Mutations in a minibinder designed against a Lactobacillales aldolase

The target is the bifunctional 2-keto-4-hydroxyglutarate aldolase/2-keto-3-deoxy-6-phosphogluconate aldolase from Lactobacillales. The site spans its N-terminal helix and a nearby proline-rich loop, and the binder is a 70-residue protein with three helices. All structures and binding effects described here are computed and have yet to be confirmed by experiment.

Target sequence: MKKIEVLNRLFEEKIMAIIRVETIERAREIVDGCLAGGVSILEISYTNFNAGEIIQELKKEYGNRIVVGAGTVLDSETARDAIVKGAEFIIAPNFKSSVAQLSNRYQIPYMPGVMTMTEVVEALEAGSSMVKIFPGSSLFGPNIVSTIRTPMPFVPILSSGGVTVENVTEWLNSGVDCMGIGTLLSKGSKEEISSNASALRKKVNEFTEHA

Starting binder sequence: SEEEEIRRLRREARRYLREALRAVAEYGPEFKALAQHYRRAYRRAKSPQALRQLIAWLRDVIEYLRNNPR

In silico complex, binder last:
């Protein structure tokens, strides 16, 4: 059940904040800004060793108001720590079968990074819930979505990188299921984050109303 | 002919789509985004190869939903 609920939330909300922070205080500020602007799906990057503690504290404090997962999960040891700390999904820049196996055992969605059709197929065969186009999203733009879907029309796709308030409608028209957004939703004041989140949310709502 | 094969595969895919949509409906009304993803996947499938992949995937989705009730 948890896996399918997370996947439905991703398809519905279409926006995920990618967050790299060292302190719980800064994490709270970013989360509050995102929530005020209508963004509730958060990836906490394991670029800092305290990412698991931050996930745990955010989960305790915000509960069901957020969906919080772990990013930059390169191996099963990191995935284990994230899952124990309460991560609701696992994201990585790469695909690793040991992470997929662990995620499946705990019924946690795994969204690995892929750049080739072979990697897409391998990720799906391993039971991945969605594929993250990385770093290809910023390199190829929205057309990558239709390229992948021509032979595999069902593939759930997360873009990562390259999305702005100015081009978000083009990404939505490509049929991307969710967009991972870093700097726009994680840098600056709480007010700046809230304003950016609101602008993105408005574009998604307009797209959904006309879809 | 390929045209006849596409029509046959689309009928088969539509049958599985309807079954998947019924299974999602049993989860509740809040799962509309998931249902829409399945419908879009069906509309995107144009070639016999894409339709066969879609059919296989829908069967897996149905089995998952039946084995993991809410």
């Amino acid at each position: 059940m948890k896996k399918i609920e997370v996947l439905n939330r991703l398809f519905e909300e279409k926006i995920m904040a990618i967050i790299r922070v060292e302190t719980i205080e800064r994490a709270r500020e970013i989360v509050d800004g995102c929530l005020a602007g209508g963004v509730s799906i958060l990836e906490i990057s394991y670029t800092n060793f305290n990412a698991g503690e931050i996930i745990q504290e955010l989960k305790k404090e915000y509960g069901n108001r957020i969906v919080v997962g772990a990013g930059t999960v390169l191996d099963s040891e990191t995935a284990r720590d994230a899952i124990v700390k309460g991560a609701e999904f696992i994201i990585a820049p790469n695909f690793k079968s040991s992470v997929a196996q662990l995620s499946n055992r705990y019924q946690i969605p795994y969204m690995p990074g892929v750049m080739t059709m072979t990697e897409v197929v391998e990720a799906l065969e391993a039971g991945s819930s969605m594929v993250k186009i990385f770093p290809g999203s910023s390199l190829f733009g929205p057309n990558i979505v239709s390229t992948i879907r021509t032979p595999m029309p069902f593939v759930p796709i997360l873009s990562s990188g390259g999305v702005t308030v100015e081009n978000v409608t083009e990404w939505l028209n490509s049929g991307v299921d969710c967009m991972g957004i870093g700097t726009l939703l994680s840098k600056g004041s709480k007010e700046e984050i809230s304003s950016n989140a609101s602008a993105l949310r408005k574009k998604v709502n307009e797209f959904t109303e006309h879809a | 002919s390929e045209e006849e094969e596409i029509r046959r595969l689309r009928r088969e895919a539509r049958r599985y789509l309807r079954e998947a949509l019924r299974a999602v409906a049993e989860y509740g009304p809040e799962f509309k985004a998931l249902a829409q993803h399945y419908r879009r996947a069906y509309r995107r499938a144009k070639s016999p190869q894409a339709l066969r992949q879609l059919i296989a995937w829908l069967r897996d989705v149905i089995e998952y939903l039946r084995n993991n009730p809410r």

Each trial mutates the template, meaning the best design so far, and is compared with it. Residues belong to the binder unless marked as the target's.

Trial 1 is E30K/R44S/L54M/L65F. The E30 backbone hydrogen-bonds to target N8, L54 grazes target F154, and L65 meets target I4. R44 lies against target R149 and P153 and hydrogen-bonds to the P153 backbone. Predicted affinity decreases. K30 adds a salt bridge to target E5, M54 reaches target P153 and F154, and F65 keeps its contact. S44 hardly reaches the loop, and although R40 takes over the backbone hydrogen bond, the shorter side chain may cost more than the additions return.

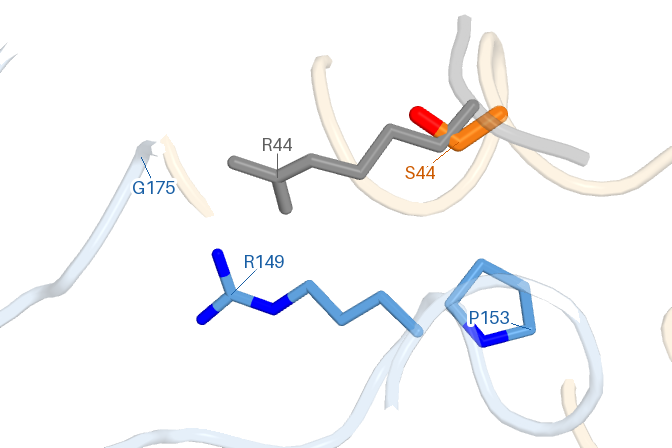
R44S beside target R149 and P153, with the old side chain gray, the new one orange and target residues blue. Only one of the repeated predictions is pictured each time, with dashes for its possible hydrogen bonds; only those that persist from model to model count as bonds in the text.

Trial 2 makes F31Y/A33V/E63I. F31 rests on target I4, E5 and N8, A33 meets target F11 and E12, and E63 has no lasting contact. Computed binding goes down sharply, and no reliable pose emerges. A branched valine may fit poorly at the start of helix 2, but the mutations cannot be separated.

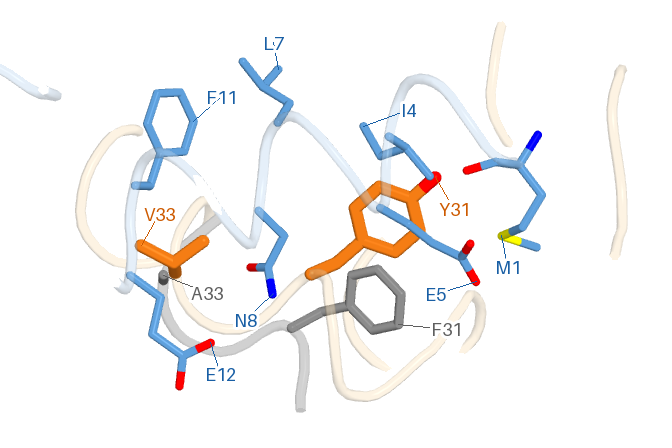
F31Y/A33V laid onto the template's pose, near target I4, E5, N8, F11 and E12.

In trial 3, A33P/Q53A/W57Y changes the alanine facing target F11 and E12 and two helix 3 residues that contact target F154. The variant comes out ahead in the prediction and becomes the template. P33 extends its contacts to target N8. A53 and Y57 still meet target F154, now joined by L54, while H37 loses a hydrogen bond to target D177. Proline suits the first turn of a helix, and smaller side chains may let helix 3 settle around the target phenylalanine.

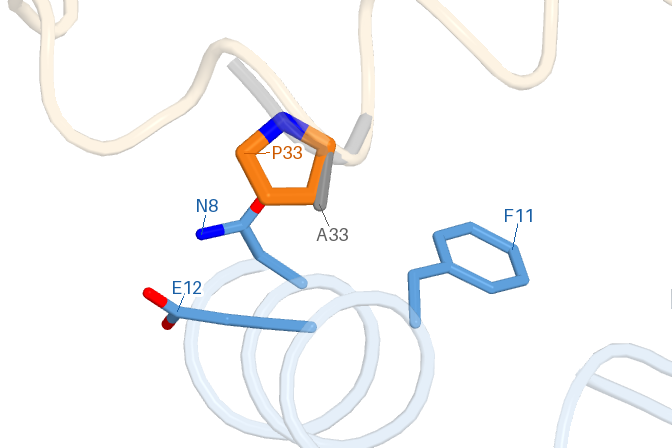
A33P with target N8, F11 and E12.

Trial 4 introduces E26D/L51F/Y64E. Of the original residues only Y64 steadily touches the target, at I4. The set is predicted to be deleterious. E64 forms a salt bridge with target K3, D26 and F51 stay out of contact, and A45 loses target P153. The new charge pair is evidently not enough, and the cost could lie with the mutations outside the interface.

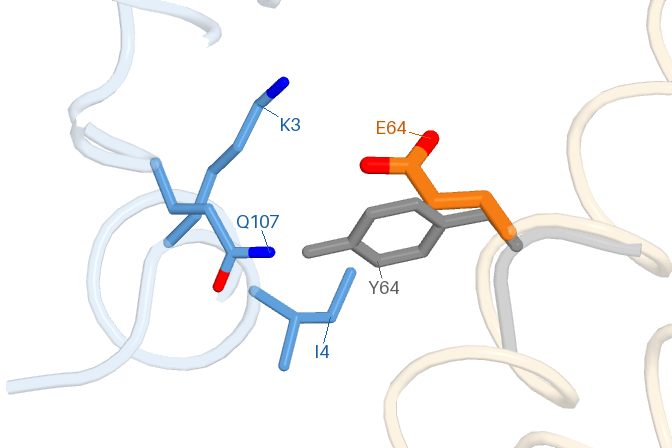
Y64E with target K3, I4 and Q107.

Trial 5, R44K/A45L/A50V, alters the residues gathered around target P153, including the arginine bonded to its backbone. Predicted affinity decreases steeply, leaving the binder without a dependable placement. Lysine keeps the charge but lacks the flat guanidinium group, and larger residues at 45 and 50 may crowd the target proline.

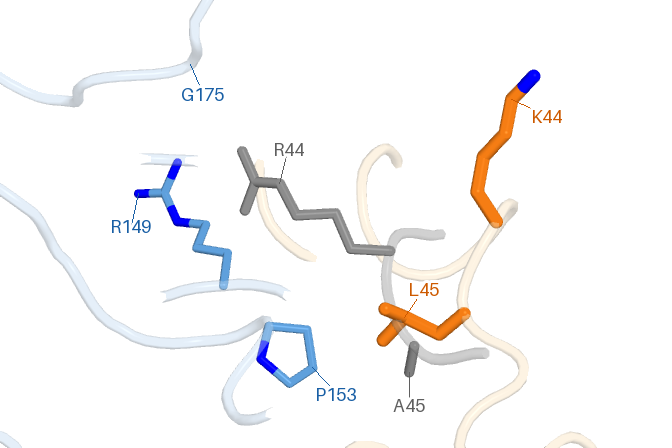
R44K/A45L laid onto the template's pose, beside target R149 and P153.

Trial 6 combines A41S/R44A/Y57W. A41 and Y57 contact target F154, and R44 lies along target R149 and P153. Computed binding goes down. S41 gains a hydrogen bond to the target P153 backbone, and both S41 and W57 retain target F154, but A44 only brushes the loop. As in trial 1, replacing the hydrogen bond does not seem to make up for the arginine's packing.

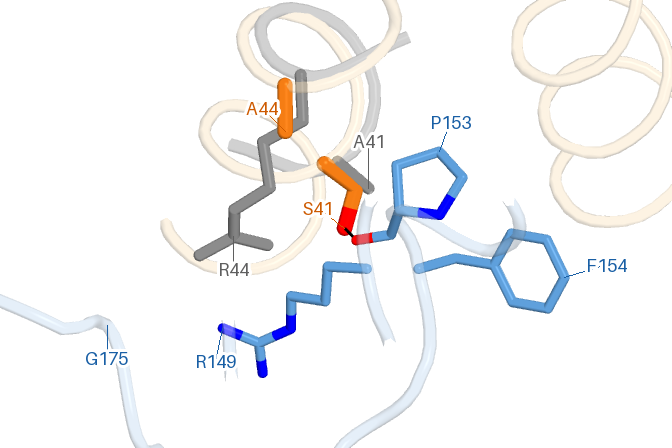
R44A/A41S near target R149, P153 and F154.

Trial 7, F31Y/P33A/Y57W, adds a hydroxyl to the ring on target I4, E5 and N8. It also reverts the proline on target N8, F11 and E12 and the tyrosine on target F154. The variant comes out behind in the prediction. Y31 and W57 keep their predecessors' partners, A33 loses target N8, and H37 regains its bond to target D177. This fits a contribution from P33 or Y57, though F31Y could also be responsible.

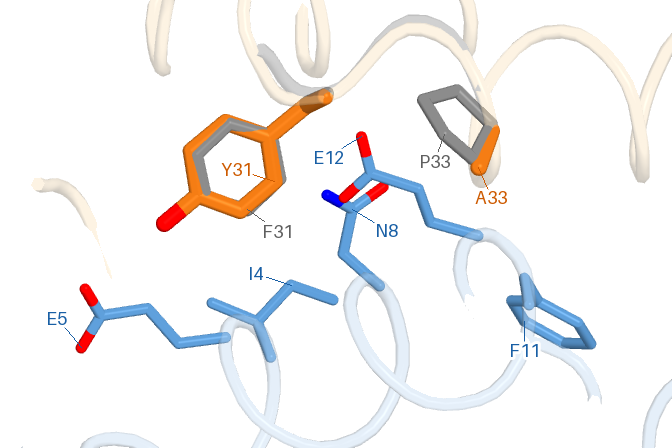
F31Y/P33A with target I4, E5, N8, F11 and E12.

Trial 8 uses F31Y/P33A/A53Y/Y57W, the same mutations plus a replacement for the alanine against target F154. It is predicted to be severely damaging, and the modelled pose is uncertain. Only A53Y distinguishes it from trial 7, so the additional loss traces to that mutation. In this background there is probably too little room for another ring beside the target phenylalanine.

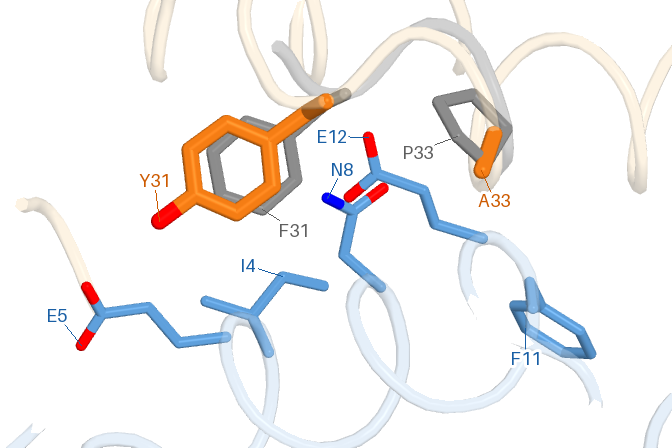
F31Y/P33A in the trial 8 variant, near target I4, N8, F11 and E12.

Trial 9 is A23I/F31Y/P33A/H37F, again changing positions 31 and 33 on the target's N-terminal helix. A23 makes no steady contact, whereas H37 touches target F11 and P156 and hydrogen-bonds to the target F154 backbone. Predicted affinity decreases. I23 remains out of contact and Y31 keeps the same partners. F37 meets target F11, P156 and D177 but cannot form the hydrogen bond, A33 loses target N8, and L54 leaves target F154. Because F31Y/P33A also appears in trial 7, the loss need not come from H37F.

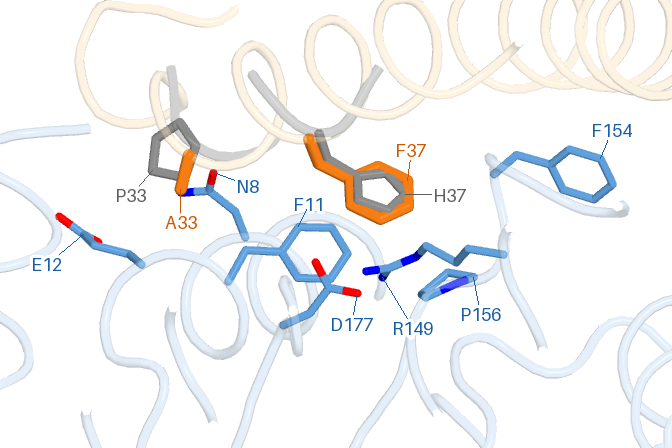
H37F/P33A with target N8, F11, F154, P156 and D177.

In trial 10, H37D/A41D/A50D/L54F replaces the histidine between target F11 and P156, the alanine on target P153, and A41 and L54 on target F154. The variant falls far behind in the prediction and has no credible pose. Burying carboxylates against nonpolar rings is likely to be costly, and D37 could also repel target D177.

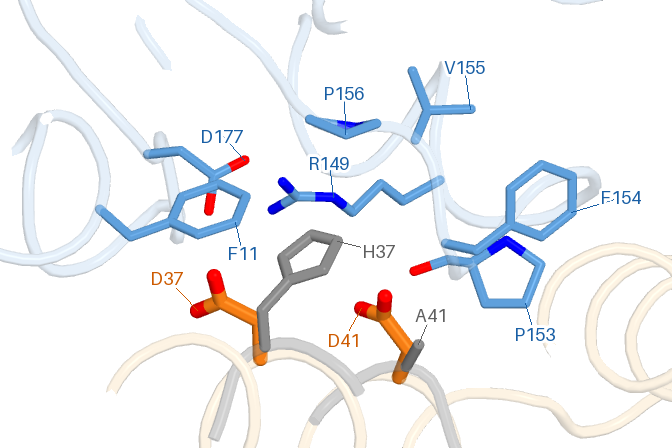
H37D/A41D laid onto the template's pose, near target F11, P153, F154, P156 and D177.

Trial 11 makes F31N/L54R/N68S. F31 covers target I4, E5 and N8, L54 contacts target F154, and N68 skims target Q107. The combination is predicted to be strongly deleterious, with no trustworthy complex to inspect. Polar replacements plausibly weaken both hydrophobic patches, and may also disturb the binder's own packing.

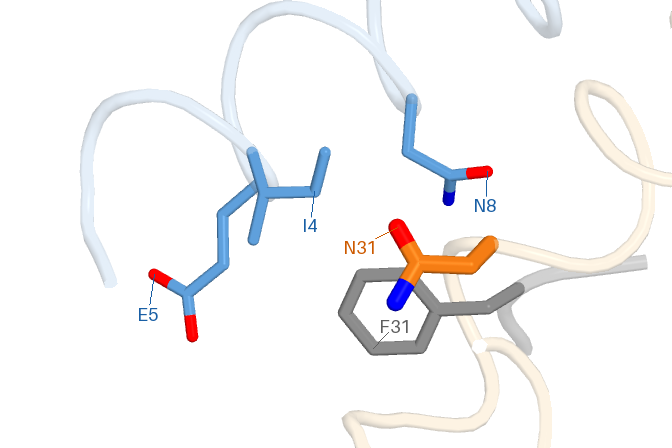
F31N laid onto the template's pose, beside target I4, E5 and N8.

Trial 12 introduces Y27R/R40N/V61A/Y64E. Both tyrosines touch target I4, R40 sits near the like charge of target K14, and V61 has no stable contact. Computed binding goes up, and this variant is the new template. R27 still reaches target I4, N40 and A61 make no steady contact, and E64 only grazes target K3 and I4. L34 loses target I4, L54 loses target F154, and H37 loses its backbone hydrogen bond, so added contacts do not explain the gain. Relief of repulsion from target K14 is one possibility. Y64E also appears in trial 4, so its own effect is unresolved.

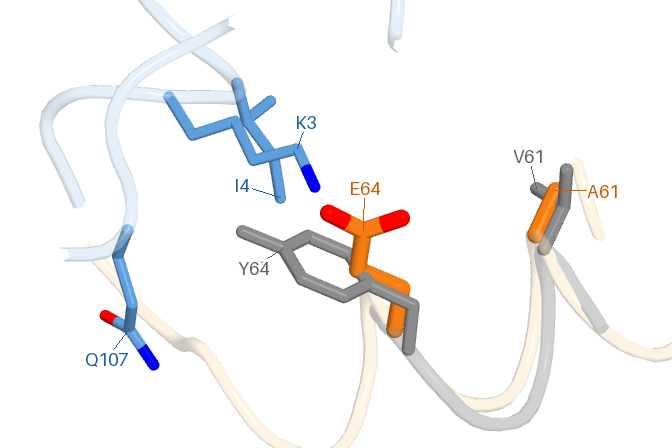
Y64E/V61A near target K3, I4 and Q107.

Trial 13 is R44Y/A45E/Y57F/N68Q. R44 and A45 flank target P153, Y57 meets target F154, and N68 now touches target M1. Predicted affinity decreases greatly, and the binder's position becomes uncertain. Tyrosine may not reproduce the arginine's fit along the loop, and E45 would bring a charge against the nonpolar proline ring.

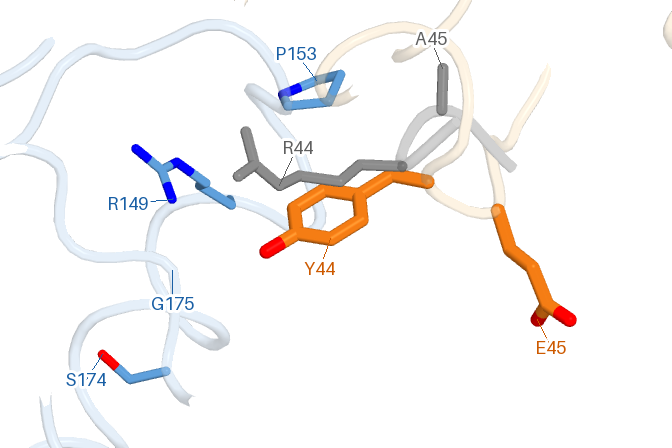
R44Y/A45E laid onto the template's pose, near target R149 and P153.

Trial 14 combines L34I/A41K/A45L/L65I. L34 contacts target F11 and bonds through its backbone to target N8, while A41, A45 and L65 meet target F154, P153 and I4, respectively. The changes are predicted to be highly damaging and yield no convincing pose. Long side chains at 41 and 45 may hold helix 2 away from the target loop, and isoleucine's branching could alter the fit at 34.

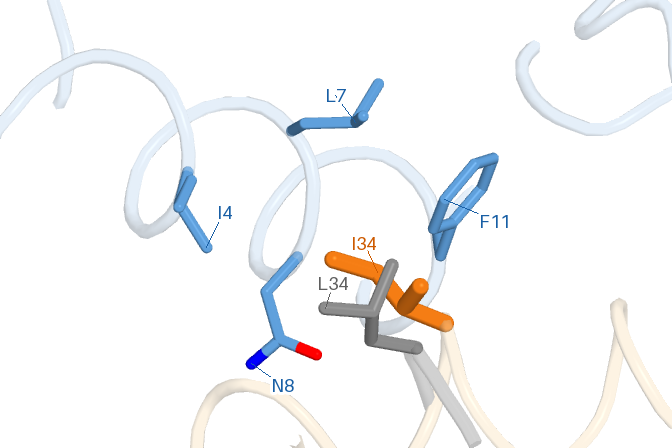
L34I laid onto the template's pose, with target I4, L7, N8 and F11.

In trial 15, A53D/Y57F/N68Q changes two residues on target F154 and the asparagine on target M1. Computed binding goes down by a wide margin, and the pose is unreliable. An aspartate against the target's aromatic ring is a likely liability. However, Y57F/N68Q is shared with trial 13 and could contribute to both losses.

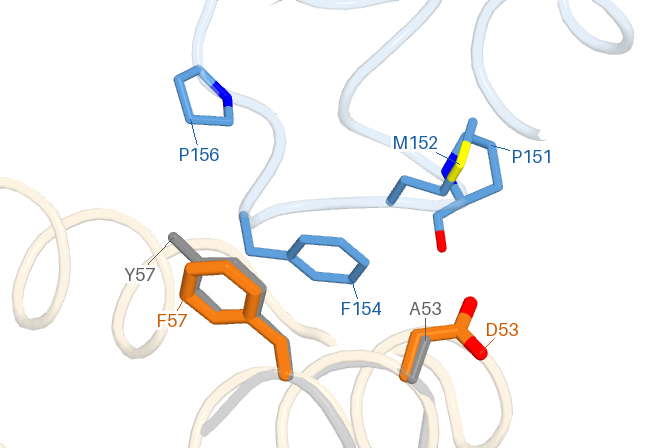
Y57F/A53D laid onto the template's pose, near target P151, F154 and P156.

Trial 16 makes L34A/R44F/A53V/E64V. L34 contacts target N8 and F11, R44 target R149 and P153, and A53 target F154, while E64 lightly touches target K3 and I4. The variant comes out far behind in the prediction, without a well-defined pose. A34 would offer target F11 less surface, F44 cannot make a side-chain hydrogen bond, and V53 may crowd target F154. Any of these could matter.

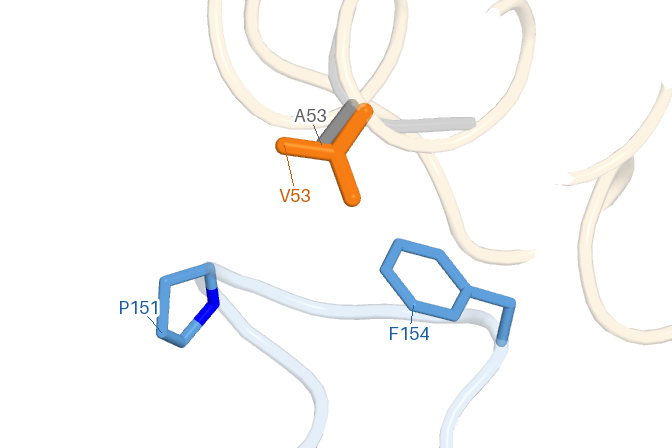
A53V laid onto the template's pose, beside target P151 and F154.

The best design overall is the trial 12 variant, which carries Y27R/A33P/R40N/Q53A/W57Y/V61A/Y64E. Its predicted binding is much better than that of the starting design, and its interface is modelled with confidence.

Final binder sequence: SEEEEIRRLRREARRYLREALRAVAERGPEFKPLAQHYRNAYRRAKSPQALRALIAYLRDAIEELRNNPR

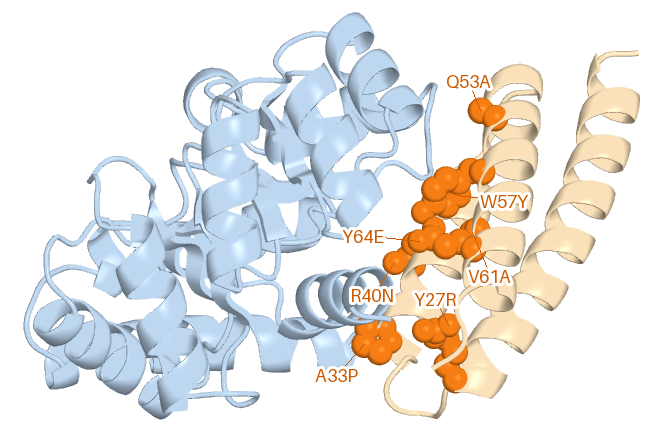
The final complex, with the target pale blue, the binder pale orange and side chains that differ from the start as orange spheres.

The predictions favor a binder that covers two largely nonpolar patches, although mutations made in groups leave most individual preferences as inferences. On the target's N-terminal helix, they favor F31 over E5 and N8, with P33 and L34 against F11 and the backbones of E30 and L34 bonded to N8. R27 and L65 supply aliphatic surface for target I4, and the H37 ring links the patches between target F11 and P156.

At target P153 and F154, the predictions favor small alanines at 41, 45, 50 and 53 and a tyrosine at 57. Position 44 appears to need arginine's length and backbone hydrogen bond despite nearby target R149, since every variant replacing it fares worse. A neutral residue at 40 may avoid repulsion from target K14. The predictions disfavor bulk at 53 and bulky or charged replacements for the other alanines, and an extra salt bridge or hydrogen bond does not by itself ensure better computed binding.